Q: How does a small helical binder hold on to a greasy patch of leucines and alanines with charged side chains around it? That is the problem at this site on an SRPBCC family protein from Actinomycetes.

The target sequence is: MQLRNVVTINRSPAQVFAFLTHFENLPLWNYAITETRRVGSGLVGLGARYSQTRTIPRPATESFEVIEFDPDRSVAIRGTLGAFEALSRYQLRGSADATVLTSTMHLESSGLLRLADSLAMPRIRAAVADNLQQLKAQLEAGPATRPRPPGQAGGHRPVRP

The starting minibinder is: NEFERTKRKLQIVLADVKAAGVPIDAKVKAVGKAMIEGAKKMFPDNIDAQNQIADIIREYLAQ

A model of the two together, with the target as the first chain:
Amino acid sequence: MQLRNVVTINRSPAQVFAFLTHFENLPLWNYAITETRRVGSGLVGLGARYSQTRTIPRPATESFEVIEFDPDRSVAIRGTLGAFEALSRYQLRGSADATVLTSTMHLESSGLLRLADSLAMPRIRAAVADNLQQLKAQLEAGPATRPRPPGQAGGHRPVRP
Amino acid sequence: NEFERTKRKLQIVLADVKAAGVPIDAKVKAVGKAMIEGAKKMFPDNIDAQNQIADIIREYLAQ
């Protein structure tokens, strides 16, 4: 089963990618997750593993791994999402002031649970869409990177957006 | 183990179906019955596992 969502976020791809790939942020925008924690050591990116605590619809511990990592352009994770094994891919396209984020999620269940997939899917679709709107809201609530107008007191910004 | 993982996932799916507002009609009951039969194939040598899965599904269908 596949879900696809597109959201426009009024922040640069670099800002969106940094927030999104800091997966410890998940509780800020995924209402079902109370904690996400990196497992083991090493650099963030391809092969990084995480453990997360879900409380909705029921308590569970889940894990995922980063399987694609192209800075500021795309990231993919694979692991457990509720009753499913999930592959989530995020693709970013945009400019210094706006990002079009495409979220693609492939969901697979196995054994007897596959028989119930179509009954659960409307809630899953709604939850994913709501979470992406919260992700947008979280990013847009923070400071925007904008060029400082010439002549302002206090100095220069070292880097433009 | 596989049984405990399956039981947890089953409870999650049923919670999602309930939260989606899906009425317990003939279709939902048929799906529940098919899952009970599927548990016999998934855990053929574990009658206790089959019974626990069936009990979870039957309790859901009875509400």

A: Every structure and verdict on binding here is computed, not measured. At the start, binder helix 1 lies across the target's Pro57, Arg58, Ala83 and Leu113, with salt bridges to Glu85 and Arg123. Helix 2 covers the target's Leu112, Leu115, Ala116 and Leu119. Each mutant is compared with the parent, the best design so far.

Q: What happens with valine in place of Asp16, in binder helix 1?

A: Predicted binding is about unchanged, so the parent stays. Valine keeps the contact with the target's Pro57 but gives up the salt bridge to Arg123. New contacts elsewhere, including binder Lys9 and Ile12 against target Phe84, may compensate.

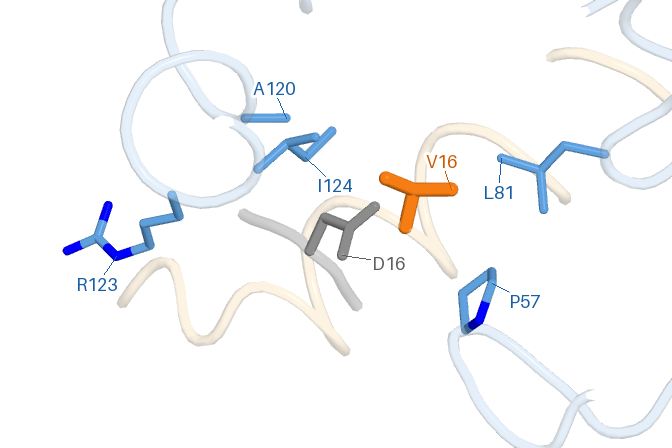
Valine (orange) in place of binder Asp16 (gray), with target residues including Pro57 and Arg123 in blue. The close-ups each come from a single predicted structure, whose polar contacts are dashed; the text counts only contacts that most of the models share.

Q: And glycine in place of Ala15, next door?

A: Predicted affinity holds about level, and alanine is retained. Its methyl group rests on the target's Pro57 and Arg58, while glycine makes no lasting contact, so that packing seems to contribute little.

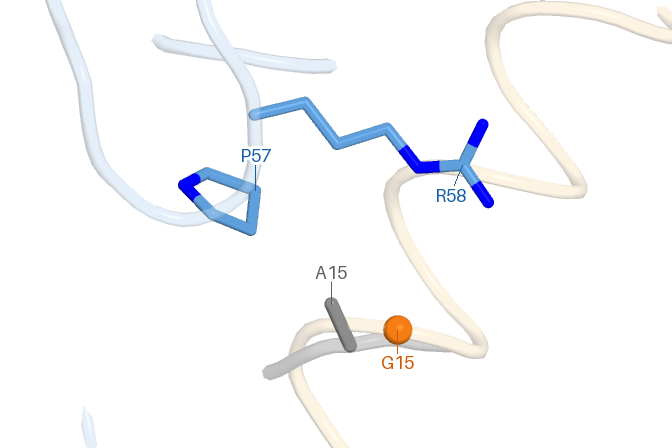
Glycine in place of Ala15, with target Pro57 and Arg58.

Q: What about phenylalanine in place of Tyr60, in helix 3?

A: Predicted affinity rises sharply, and this mutant becomes the parent. Tyrosine has no consistent contact with the target, whereas phenylalanine meets its Leu119. Removing the hydroxyl plausibly lets the ring settle against that nonpolar side chain. Helix 1 gains too: binder Leu10 reaches target Leu112, Val13 meets target Ala116, and the Ala20 backbone forms a hydrogen bond to target Arg123.

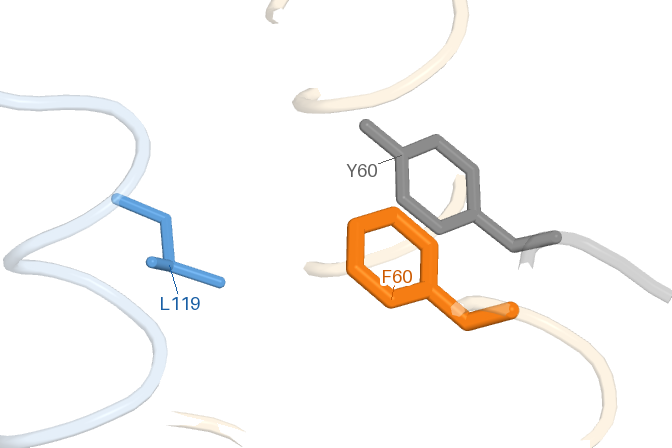
Phenylalanine in place of Tyr60, with target Leu119.

Q: How does glutamate in place of Val31, in helix 2, fare?

A: It is strongly disfavored by the calculation and is dropped. Valine sits against the target's Leu115 and Leu119. The mutant cannot be placed reliably on the target, so its contacts are unknown, but burying a charge between two leucines is a likely cost.

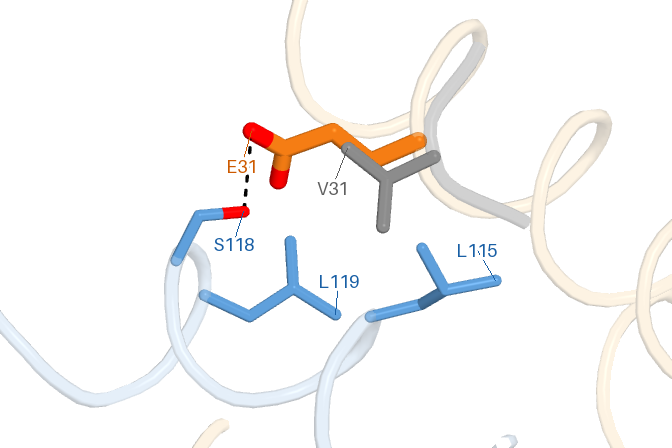
Glutamate in place of Val31, with target Leu115, Ser118 and Leu119.

Q: What does phenylalanine in place of Val17 do in helix 1?

A: Predicted binding is essentially unchanged, and valine stays. Both residues touch the target's Leu119 and Ala120, and the ring adds Ala116. Other contacts are traded, perhaps evenly: binder Lys27 gains target Leu119, for example, while Leu10 loses target Leu112.

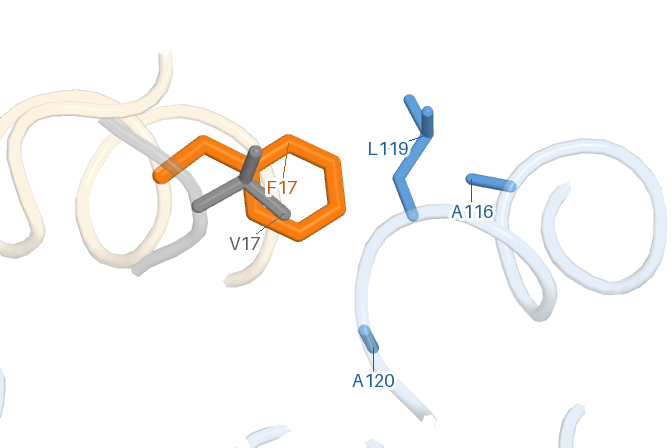
Phenylalanine in place of Val17, with target Ala116, Leu119 and Ala120.

Q: And valine in place of Leu10, earlier in that helix?

A: Predicted affinity falls, so leucine is kept. It spans the target's Leu112 and Leu113, whereas valine only grazes Leu113. Binder Phe60 also comes away from target Leu119. Valine is nonpolar too, but seems too short for this gap.

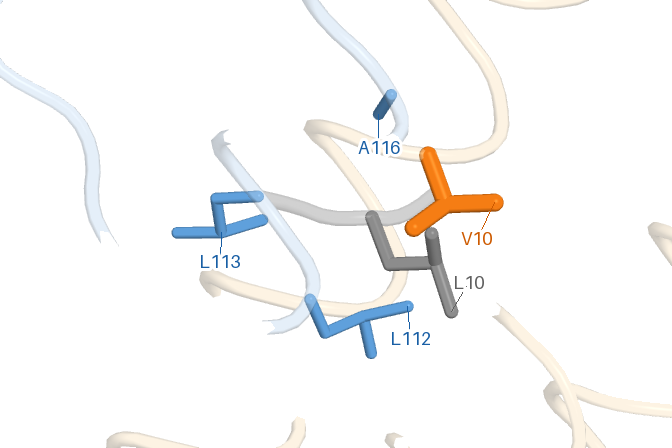
Valine in place of Leu10, with target Leu112, Leu113 and Ala116.

Q: What if tryptophan in place of Asp16 comes with valine in place of Met35, in helix 2?

A: Predicted binding is greatly reduced, and neither is adopted. In this parent Asp16 forms a salt bridge with target Arg58. Tryptophan loses it and lies on the target's Ile56 and Pro57. Valine at 35 keeps target Leu115 but exchanges Ala116 for Leu112. Binder Leu10 also loses target Leu112, and Phe60 loses target Leu119. The blame cannot be assigned to either mutation alone.

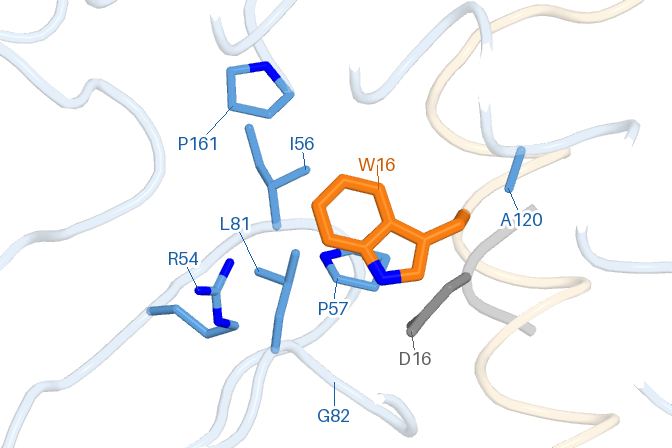
Tryptophan in place of Asp16, with target residues including Ile56 and Pro57.

Q: How about threonine in place of Val28, in helix 2?

A: The calculation has no clear preference, so the parent stands. Both side chains touch the target's Leu119. Threonine has nearly the shape of valine, and its hydroxyl appears to be tolerated here.

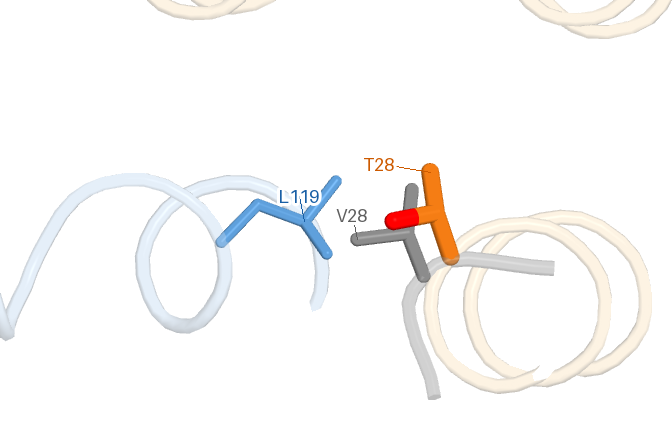
Threonine in place of Val28, with target Leu119.

Q: What comes of arginine in place of Lys33 with glutamate in place of Gly38, both in helix 2?

A: Predicted binding is improved, and both pass into the new parent. Position 33 has no stable target contact either way. Glycine at 38 only brushes the target's Leu112, but glutamate lies along Gly111, Leu112 and Leu115, and binder Met42 also reaches target Gly111. Glutamate's methylene groups may supply packing while its charge stays in water. That makes it the likelier contributor, though the two mutations are not separated.

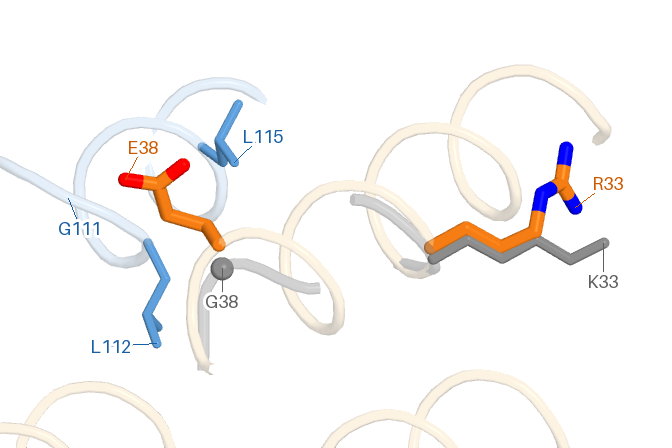
Glutamate in place of Gly38 and arginine in place of Lys33, with target Gly111, Leu112 and Leu115.

Q: And isoleucine in place of Ala19, in helix 1, with methionine in place of Glu38?

A: Predicted affinity falls steeply, and the pair is discarded. Alanine touches the target's Pro57 and Arg58, isoleucine only Pro57. Methionine keeps target Leu112 and Leu115 but loses Gly111, while binder Thr6 and Leu10 both leave target Leu112. The greasier pair may disturb how helix 1 sits, with either mutation possibly responsible.

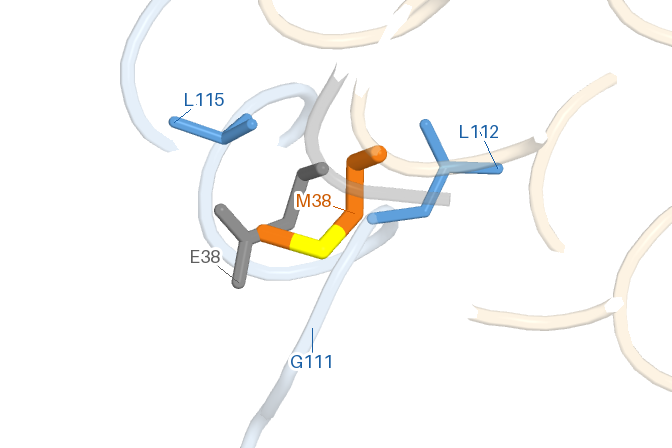
Methionine in place of Glu38, with target Gly111, Leu112 and Leu115.

Q: What does phenylalanine in place of Val17 do in the current parent?

A: This time it is disfavored by the calculation, and valine remains. The ring again adds target Ala116, while binder Val13 loses that residue and Leu10 loses target Leu112. Now binder Lys9 also loses target Ala83. The ring may displace its neighbors, at a cost that depends on the rest of the binder.

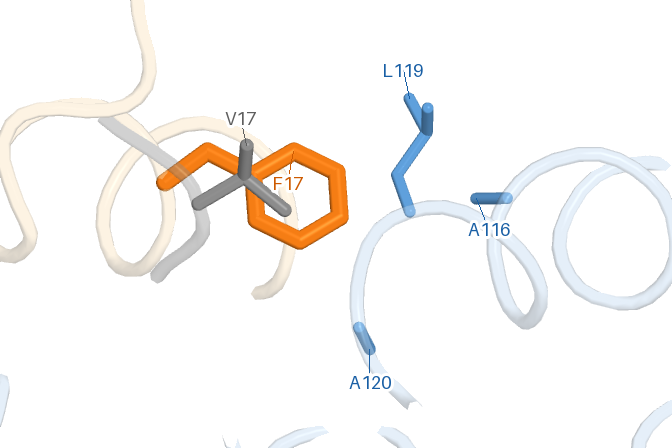
Phenylalanine in place of Val17, beside target Ala116, Leu119 and Ala120.

Q: What about leucine in place of Lys9, in helix 1?

A: Predicted binding is reduced, so lysine stays. Both residues lie against the target's Ala83 and Leu113, and the only loss is between binder Thr6 and target Leu112. The contacts do little to explain this result.

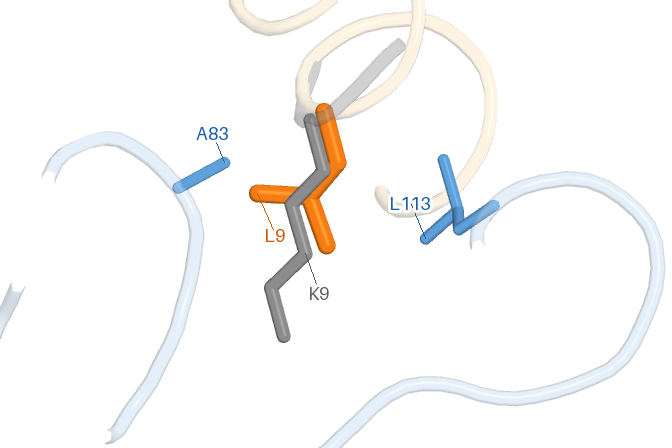
Leucine in place of Lys9, with target Ala83 and Leu113.

Q: How does phenylalanine in place of Val13, in helix 1, fare with tyrosine in place of Glu38?

A: Predicted affinity hardly moves, and neither is carried forward. Valine touches the target's Phe84 and Ala116, and phenylalanine adds Ala83, Leu113, Leu119 and Ala120. However, binder Lys9 and Val17 lose contacts on that same surface, so the ring may mostly be taking over their work. Tyrosine meets the same target residues as glutamate, hinting that a charge at 38 is not essential.

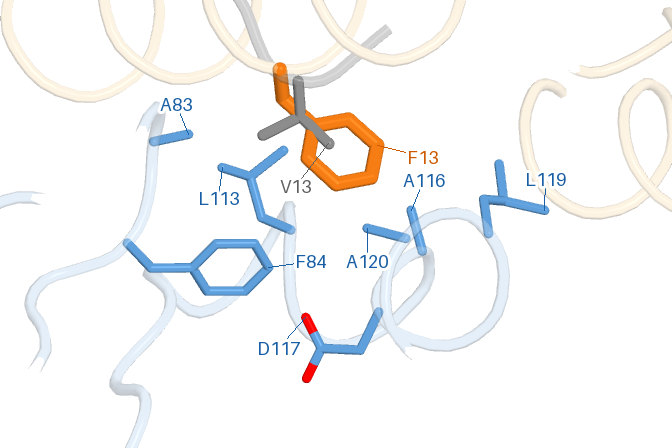
Phenylalanine in place of Val13, with target residues including Phe84, Leu113 and Ala116.

Q: And glutamine in place of Ala39, in helix 2?

A: Predicted affinity falls, and alanine is retained. Glutamine presses on the target's Leu112, which alanine scarcely reaches, but binder Thr6 and Ile53 both lose that leucine. A longer, polar side chain probably intrudes on the packing around it.

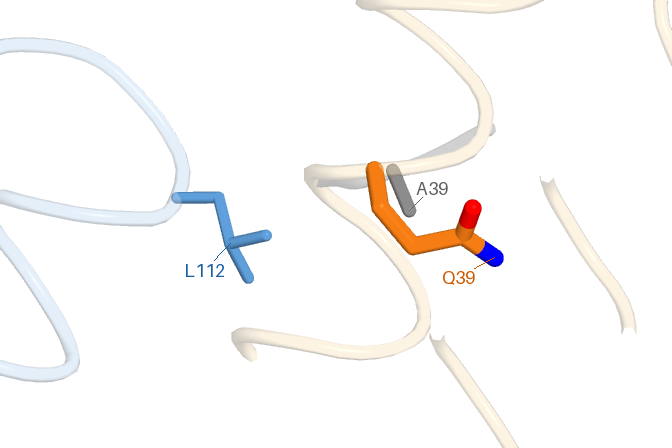
Glutamine in place of Ala39, with target Leu112.

Q: What happens with alanine in place of Val13 and threonine in place of Val28?

A: Predicted binding is roughly unchanged, leaving the parent as it is. Valine's packing on target Phe84 and Ala116 gives way to faint alanine contacts with Ala83, Ala116 and Asp117. Threonine again keeps target Leu119. Valine at 13 apparently offers little beyond what alanine does.

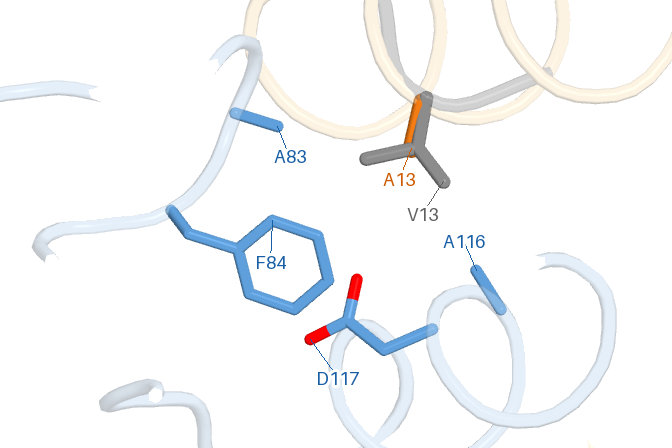
Alanine in place of Val13, with target Ala83, Phe84, Ala116 and Asp117.

Q: And leucine in place of Val13?

A: It is favored by the calculation and becomes the parent. Leucine keeps the target's Phe84 and Ala116 and adds Ala83, Leu113 and Asp117. Binder Lys9 gains a salt bridge to target Glu85 and Leu10 gains target Leu113, although Asp16 loses its bridge to target Arg58. Leucine seems to fill space that alanine and valine leave open, without displacing Lys9 and Val17 as phenylalanine may.

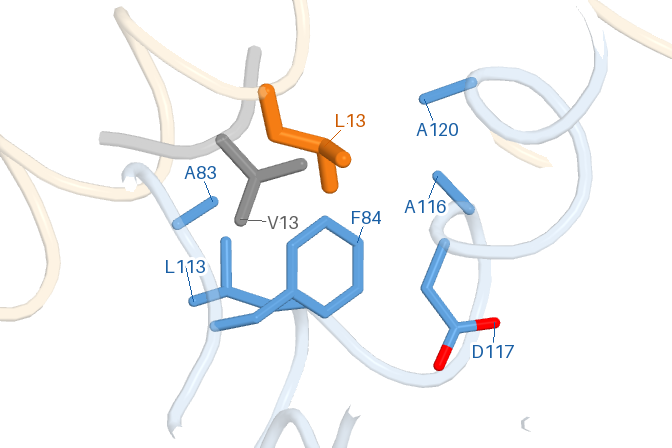
Leucine in place of Val13, with target residues including Ala83, Phe84, Leu113 and Ala116.

Q: Which design is best overall?

A: This last mutant, whose predicted binding is greatly improved over the start, with a confidently modelled interface. It carries leucine in place of Val13, arginine in place of Lys33, glutamate in place of Gly38 and phenylalanine in place of Tyr60.

Its sequence is: NEFERTKRKLQILLADVKAAGVPIDAKVKAVGRAMIEEAKKMFPDNIDAQNQIADIIREFLAQ

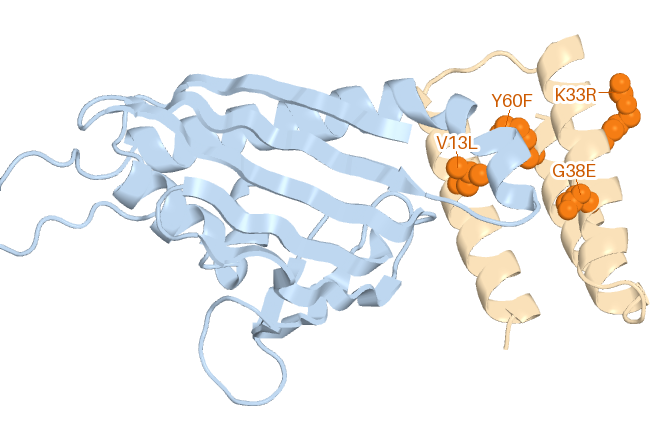
The final complex, with the target pale blue, the binder pale orange and the changed side chains as orange spheres.

Q: What does this target want from a binder?

A: The predictions favor nonpolar side chains sized to fit beside their neighbors. On binder helix 1, that means leucines at 10 and 13 to cover the target's Leu112, Leu113, Phe84 and Ala116, valine at 17 against target Leu119, and lysine at 9 near target Glu85. On helix 2, they favor keeping Val31 and Met35 over the target's leucine-rich helix, a small residue at 39, and probably a side chain such as glutamate at 38 to reach target Leu112 and Leu115. At binder position 60, phenylalanine is strongly preferred to tyrosine, although its contact with target Leu119 does not persist in the final model.

Binder positions 15 and 28 appear tolerant of small changes. The predictions argue against glutamate at 31, a shorter residue at 10, leucine at 9, a ring at 17 and glutamine at 39. They also disfavor Trp16 paired with Val35, and Ile19 paired with Met38. Added bulk tends to be favored only where it reaches open surface and leaves the neighboring nonpolar packing largely intact.